The target was the DUF2493 domain-containing protein from Nocardia pulmonis.

Target sequence: MNGYRLVIFMGTRINHLRLRRVVVAELEREQALAHEAAKALFVAVGDCPSGVDGYVRGWCAAHLARSDWRVFEADWARYGRAAGPIRNRAMCRAYSDADTAVGLPSSWDRALSKGTWDCLDAADELGLPTRVIGPEVWR

Starting binder sequence: MPALLDGLLAGGIPFTPEQREELVRRAREGVPFTDEEREEVERQFDEALDRFGEDAVLDDFTPEELEAIFELIERAAP

The two are predicted to dock like this:
Amino acid sequence: MNGYRLVIFMGTRINHLRLRRVVVAELEREQALAHEAAKALFVAVGDCPSGVDGYVRGWCAAHLARSDWRVFEADWARYGRAAGPIRNRAMCRAYSDADTAVGLPSSWDRALSKGTWDCLDAADELGLPTRVIGPEVWR
Amino acid sequence: MPALLDGLLAGGIPFTPEQREELVRRAREGVPFTDEEREEVERQFDEALDRFGEDAVLDDFTPEELEAIFELIERAAP
Repeated sequence: MNGYRLVIFMGTRINHLRLRRVVVAELEREQALAHEAAKALFVAVGDCPSGVDGYVRGWCAAHLARSDWRVFEADWARYGRAAGPIRNRAMCRAYSDADTAVGLPSSWDRALSKGTWDCLDAADELGLPTRVIGPEVWR
Repeated sequence: MPALLDGLLAGGIPFTPEQREELVRRAREGVPFTDEEREEVERQFDEALDRFGEDAVLDDFTPEELEAIFELIERAAP
């Protein structure tokens, strides 16, 4: 991805006004870092209709050219309840050269925010730099 | 003595069905929380997330209901 700062976002399905503000602030931070490096921002994100995925897609649609962000869909028809974990790995593999993965779980306890921690695990398995925004920031 | 606050304090687990319905009703109708109610509702959402996790909360509330409740809480804050 020459000319891009490439960032993967993942997080809780919880909708929360303070969470939306944090997600926007993190996207603005990453965009500023891209511009400081004379690059454009590219964002990879999942297809969950709510929470972090929803807020990230909303921001991208308003602020980025469509070619500068990509949504990874979970194929529930094909994989059933394994669809999320499979999508998380496909997304992280597609962008294994990402500059960072940013995760916003609803809990530090992995069992209580399973989807987000599964995606963070997928990023970590590939050696991606990761940054976790703790739930205390917005809860 | 507010009925919502008394119910919240008396419950052994976060959010009985009656409490859930009242929270959703208030958010839908825009009926503000008192300061005590707001603090206890926030505490109980934190407790539910810490004890049962995000999936359990989303079984009880849709993402849209949660957004409306949290917007109402923000509106009541000074």

However plausible, the structures and binding effects described here were all computed, not measured.

## Mutant 1

The starting binder received L49I in helix 3 and E67Q and E74D in helix 5. L49 had rested against target R139, E67 had hydrogen-bonded to N15, and E74 had touched L17 while forming salt bridges with R18 and R21. The mutant outperformed the start in silico and became the current lead.

In a shifted pose, I49 lay against target I14 and S106, D74 hydrogen-bonded to N15 and Y55, and Q67 had no lasting partner. Binder R38 gained target L17, while E42 traded R18 for H16 and the L17 backbone. Pairing two hydrophobic isoleucines may have helped, although no edit was tested alone.

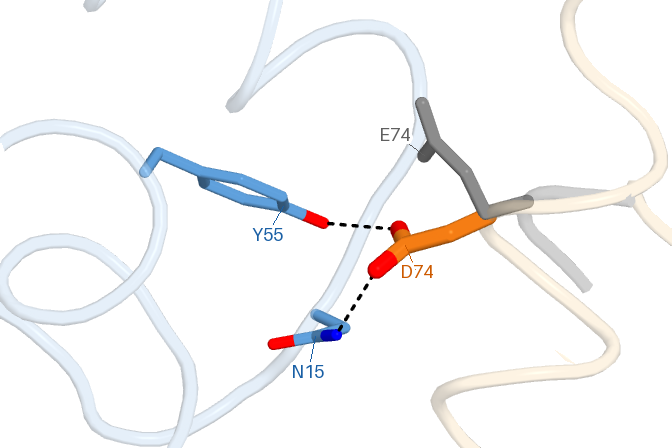
E74D beside target N15 and Y55, with the old binder laid onto the new pose (old side chain gray, new one orange, target residues blue). These views use one predicted model apiece and draw its polar contacts as dashes; the text goes by what most predictions agree on, which may be fewer bonds.

## Mutant 2

R38I and D46Y in helix 3 accompanied E54I in helix 4. R38 had touched target L17, and D46 had formed a salt bridge with R139. E54 had paired with R13 and hydrogen-bonded to T12, S106 and the R13 backbone. The combination was predicted to be severely damaging, and no reliable complex emerged. Isoleucine cannot make side-chain hydrogen bonds, which suggested one cause at position 54.

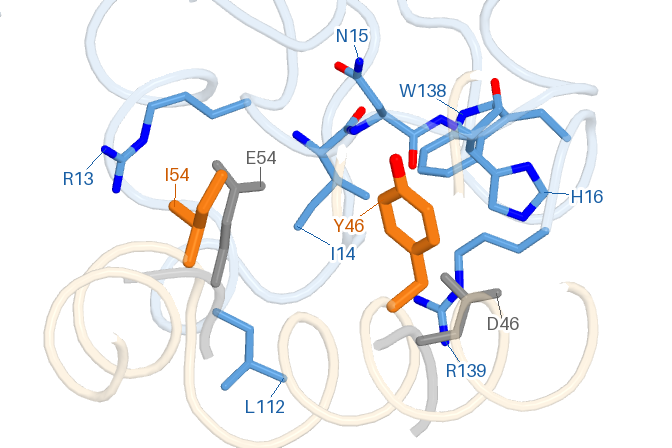
E54I and D46Y, laid onto the lead's pose, near target R13, I14 and R139.

## Mutant 3

D46Y was next paired with E47R, replacing the salt-bridge partner of target R139 and a neighbour that only grazed it. This mutant greatly underperformed the current lead in silico. Y46 lay against target I14, H16 and R139 without a charge pair, R47 found no stable partner, and binder R38 and E42 lost their contacts around target L17. Removing negative charge near an arginine probably contributed.

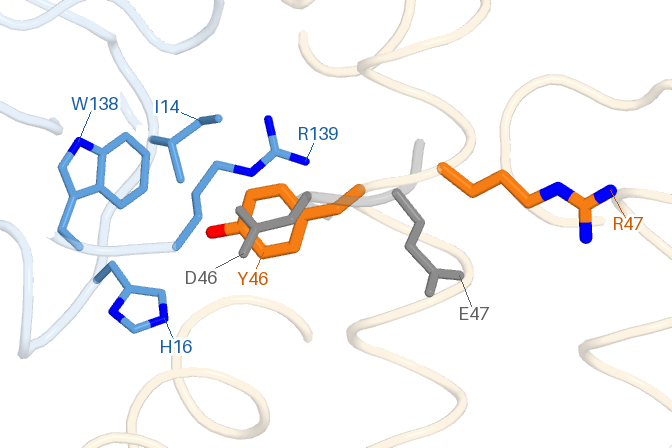
D46Y and E47R with target I14, H16, W138 and R139.

## Mutant 4

E47R, at the fringe of target R139, was combined with E54D and D74A. E54 had bonded to target T12, R13 and S106, and D74 to N15 and Y55. By the model, binding became far less likely. D54 still reached T12 and S106 but lost R13, suggesting that aspartate was too short to serve all three. Neither R47 nor A74 held a contact, and binder R38 and E42 again lost theirs.

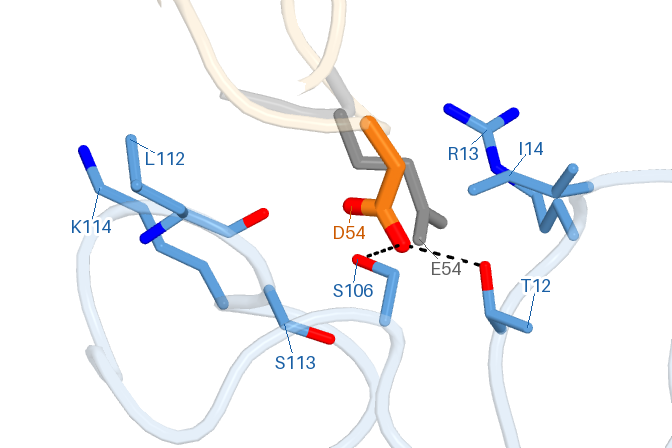
E54D among target T12, R13, I14 and S106.

## Mutant 5

F45Y added a hydroxyl to a helix 3 ring that brushed target I14, and D55M replaced a helix 4 salt-bridge partner of target R13. The pair was predicted to be highly damaging, leaving the binder without a dependable placement. Neutral methionine cannot complement arginine's charge, a possible cause that could not be separated from the added hydroxyl.

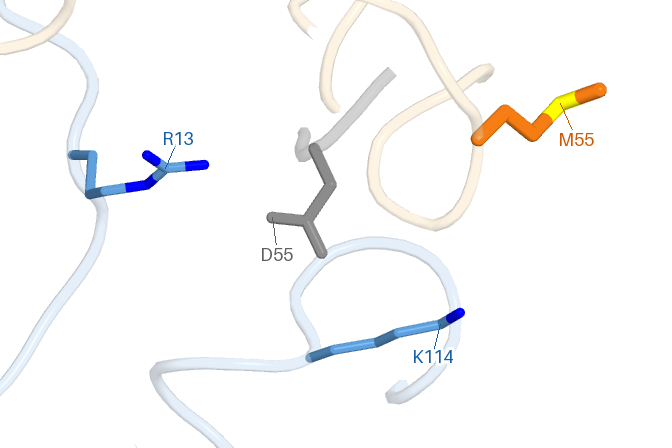
D55M, laid onto the lead's pose, beside target R13 and K114.

## Mutant 6

F45M, E54D and L58V all lay around target I14. F45 had skimmed it, E54 had bonded to the surrounding loops, and L58 in helix 4 had covered both R13 and I14. In silico, the mutant underperformed by a wide margin. Its pose was uncertain, but shortening two helix 4 side chains may have left that target loop poorly held.

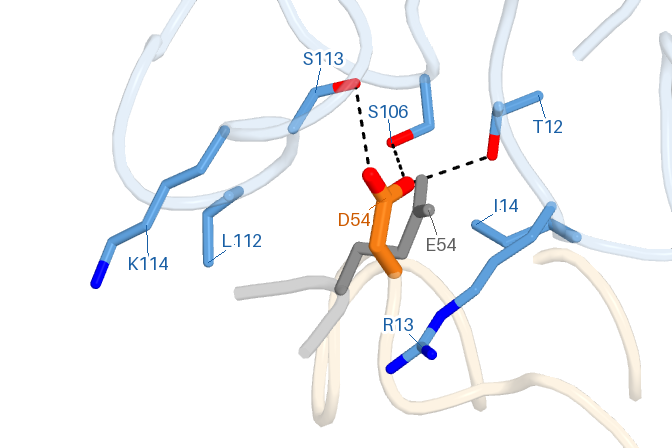
E54D with target T12, R13, S106 and L112.

## Mutant 7

E54M removed the carboxylate that had engaged target T12, R13 and S106, while F70L removed a helix 5 ring seated against target I14, N15 and S50. The model rated this mutant much less likely to bind and gave no trustworthy arrangement. Methionine has roughly glutamate's reach without its charge, and leucine lacks phenylalanine's flat face, so either edit could have been responsible.

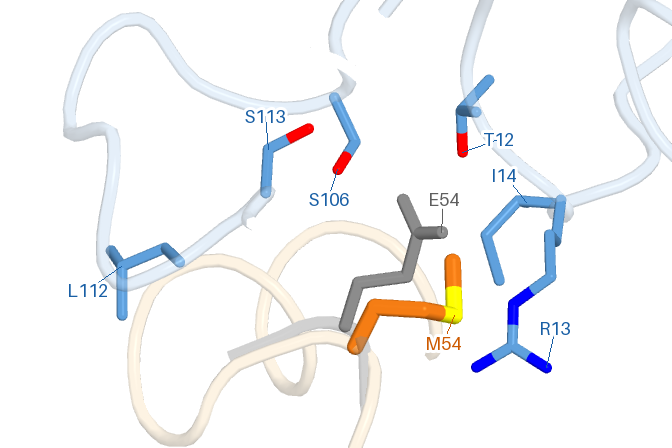
E54M, laid onto the lead's pose, near target T12, R13 and S106.

## Mutant 8

The edits were E42Q, E54P and I73A. E42 in helix 3 and I73 in helix 5 had both touched target H16, and E54 had supplemented its side-chain bonds with a backbone-to-backbone hydrogen bond to target L112. Heavy damage was predicted, with no credible docking. Proline lacks both a carboxylate and an amide hydrogen, and may also have distorted helix 4.

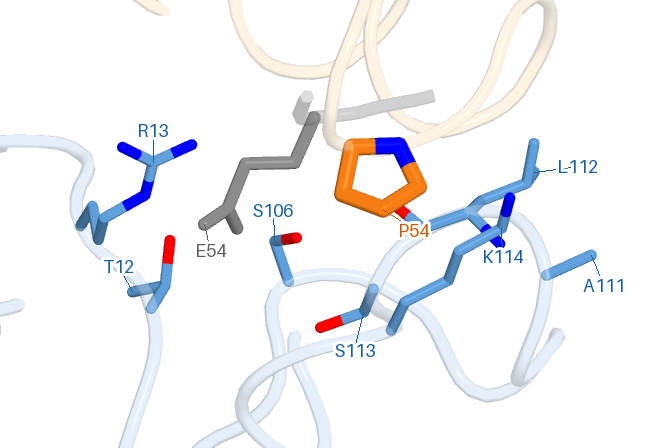
E54P, laid onto the lead's pose, near target T12, S106 and L112.

## Mutant 9

R38A, D50E and L58F altered, respectively, a contact with target L17, a helix 3 salt bridge to R139, and the packing over R13 and I14. The mutant markedly underperformed the current lead in silico. The binder shifted, bringing its D55 against target K114. E50 kept the salt bridge, but A38 was disengaged and F58 retained only R13, perhaps because the ring fitted poorly beside I14.

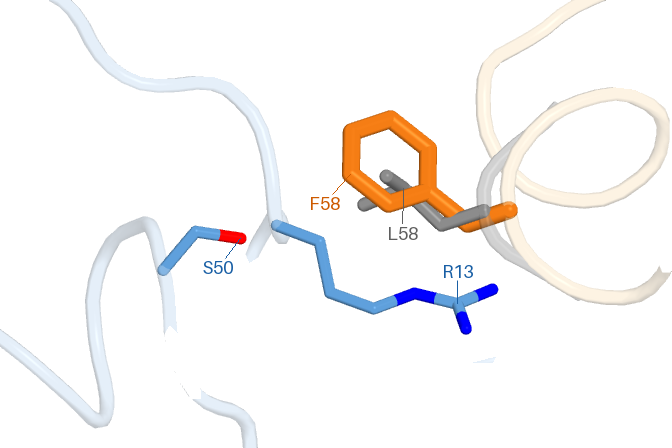
L58F with target R13 and S50, the old binder laid onto the new pose.

## Mutant 10

E42H and F52V both fell in helix 3. E42 had leaned on target H16 and hydrogen-bonded to the L17 backbone, whereas F52 had scarcely reached target L112. This mutant was more likely to bind, by the model, and both edits were carried into the current lead.

H42 kept the glutamate's contacts, adding a hydrogen bond to H16 and packing against L17. Binder E39 gained a salt bridge with target R18, although D46 lost its backbone hydrogen bond to R139. V52 remained peripheral. A ring able both to pack and to hydrogen-bond offered a plausible explanation, but the two edits were never separated.

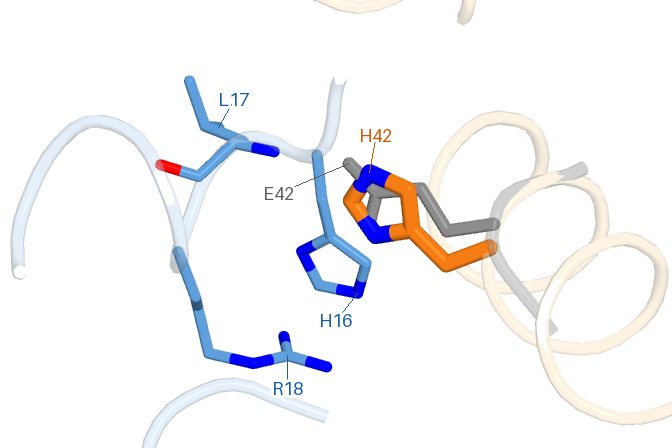
E42H beside target H16, L17 and R18.

## Mutant 11

H42L, E54D and F70K changed the histidine bonded to target H16 and L17, the glutamate bonded to T12 and S106, and the ring against I14, N15 and S50. Together they were predicted to be strongly damaging. No settled pose resulted; plausibly, leucine forfeited the histidine's hydrogen bonds, aspartate fell short, and lysine brought charge beside hydrophobic I14.

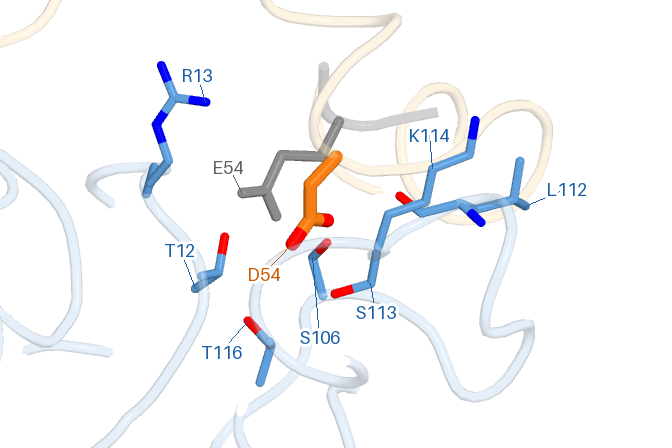
E54D, laid onto the lead's pose, among target T12, R13 and S106.

## Mutant 12

I49W enlarged a residue nestled against target I14 and S106, and D50T replaced a salt-bridge partner of target R139. The mutant underperformed the current lead in silico. W49 kept both contacts and extended to target W138 and R139, while T50 made only a hydrogen bond to R139. Binder F45, which packed against I14 in this lead, lost that contact. Crowding or the missing charge may have outweighed the added surface.

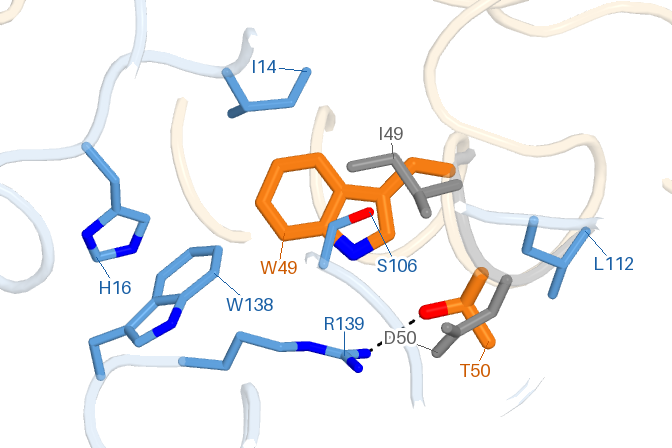
I49W and D50T with target I14, S106, W138 and R139.

## Mutant 13

F45Y and F70E made two neighbours of target I14 more polar; F70 had also touched N15 and S50. Binding was far less likely, by the model. Y45 stayed on I14, but E70 touched only N15, and new contacts between binder E54 and target S113 did not compensate. Lost hydrophobic cover at position 70 seemed a likely cause, though a cost from the tyrosine remained possible.

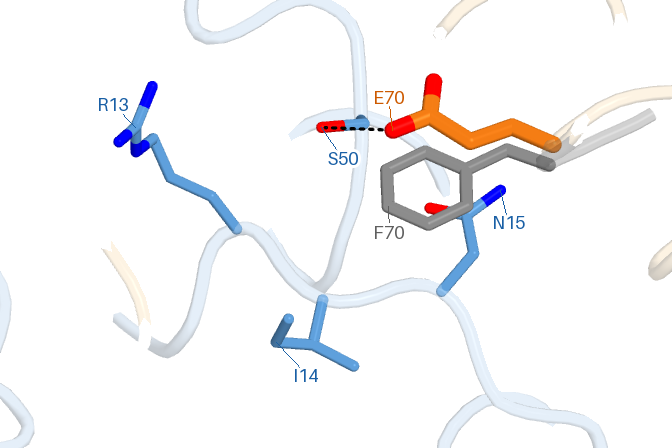
F70E near target R13, I14, N15 and S50.

## Mutant 14

E39N and D55H removed the acids paired with target R18 and R13, and F70L replaced the ring over I14, N15 and S50. The prediction was severe damage, and the binder could not be placed with confidence. Losing charge complementarity at both arginines may have compounded the loss of aromatic packing.

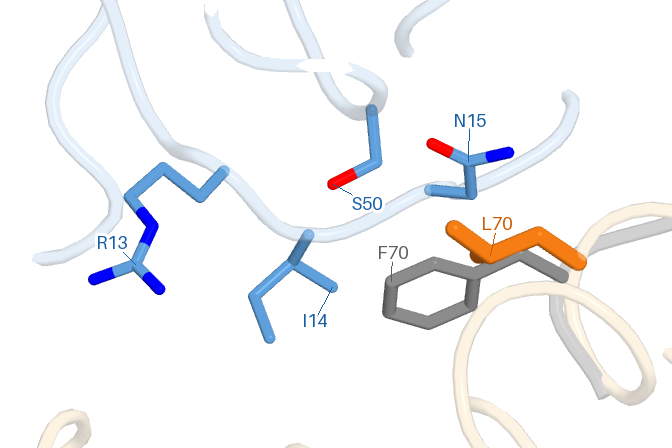
F70L, laid onto the lead's pose, near target I14, N15 and S50.

## Mutant 15

D46E lengthened a partner of target R139, F70H changed the ring beside I14, and D74R reversed the charge of a residue bonded to target N15, R20 and Y55. This mutant substantially underperformed in silico. In a shifted pose, E46 kept its salt bridge, and H70 hydrogen-bonded to N15 and touched S50 but left I14. R74 made no persistent contact, and binder R38, E39 and H42 lost interactions along target H16 to R18. The new polar bond apparently could not offset these losses.

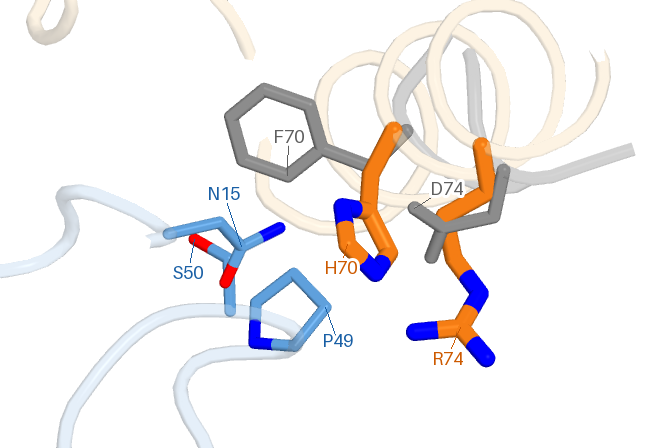
F70H and D74R with target N15, P49 and S50, the old binder laid onto the new pose.

## Mutant 16

D46E lengthened the acid paired with target R139, and L58V shortened the hydrophobic side chain over R13 and I14. The model made this mutant much less likely to bind. E46 retained the salt bridge and touched target H16, but V58 lost I14, and helix 3 gave up contacts with target L17 and R18. Since both edits preserved chemical character, side-chain size probably mattered at one or both sites.

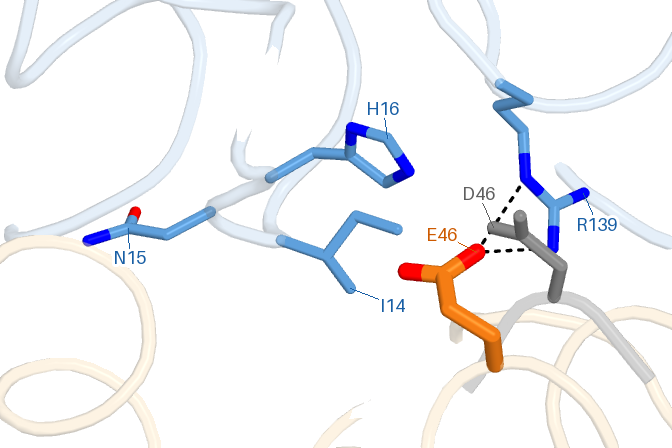
D46E with target I14, N15, H16 and R139.

## Mutant 17

G53H added a side chain to a binder loop glycine that had just skirted target L112, and L58F enlarged the leucine over R13 and I14. These edits were predicted to be very damaging. No convincing complex was available to explain why, although added bulk or reduced loop flexibility could have disturbed neighbouring E54.

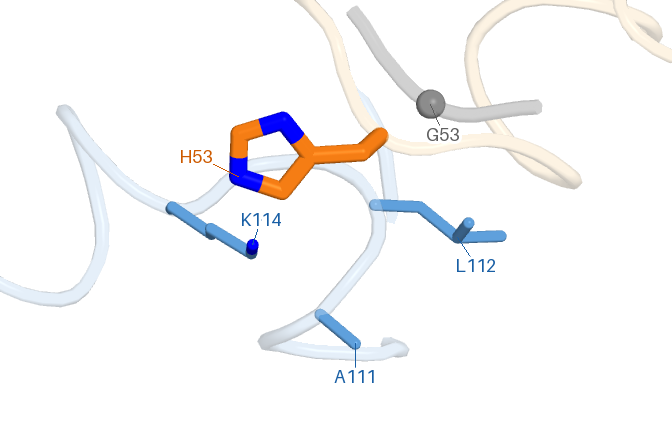
G53H, laid onto the lead's pose, beside target A111, L112 and K114.

## Mutant 18

D46W and E54Y put large aromatics in place of the acids facing target R139 and T12, while F70M replaced the ring on I14 with a flexible chain. The current lead far outperformed this mutant in silico. Its binding mode was unresolved, possibly because bulky, neutral rings suited neither polar site.

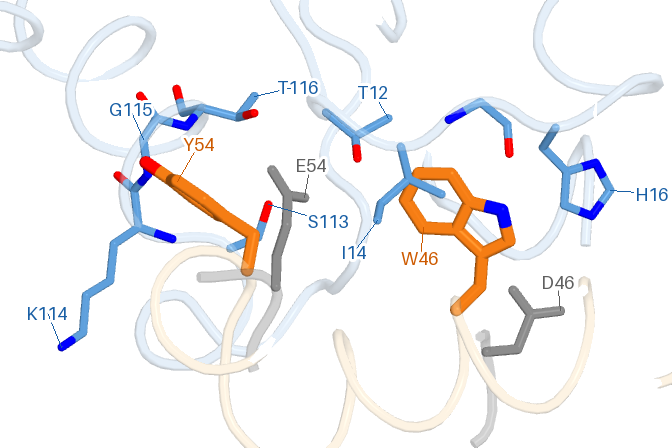
E54Y and D46W, laid onto the lead's pose, near target T12, I14, H16 and S113.

## What the predictions favored

The best design overall was mutant 10, which carried E42H, L49I, F52V, E67Q and E74D. It outperformed the start in silico and had a confidently predicted interface.

Final binder sequence: MPALLDGLLAGGIPFTPEQREELVRRAREGVPFTDEEREEVHRQFDEAIDRVGEDAVLDDFTPEELQAIFELIDRAAP

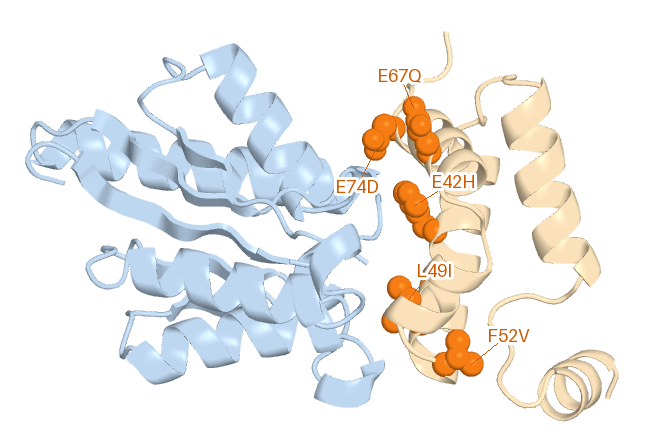
The final complex, with the target pale blue, the binder pale orange and side chains that differ from the start as orange spheres.

Because edits always came in groups, the preferences at single positions remained inferences. The predictions favored closely fitted hydrophobic cover for target I14, supplied by binder F45, I49, L58 and F70. Every mutant that replaced L58 or F70 fared far worse, even when the substitute was hydrophobic.

Around this patch, they favored acids of particular lengths. Binder E54 linked target T12, S106 and the backbones of R13 and L112, and no mutant lacking it held up, including those with aspartate. Binder E39 paired with target R18, D55 with R13, and D46 and D50 with R139, while D74 hydrogen-bonded to N15 and Y55. Target H16 and L17 were best served by a binder histidine at position 42, supported by R38 and I73.

The predictions thus argued against neutralizing or resizing these acids, putting polar residues at binder position 70, or adding bulk at positions 49, 53 and 58.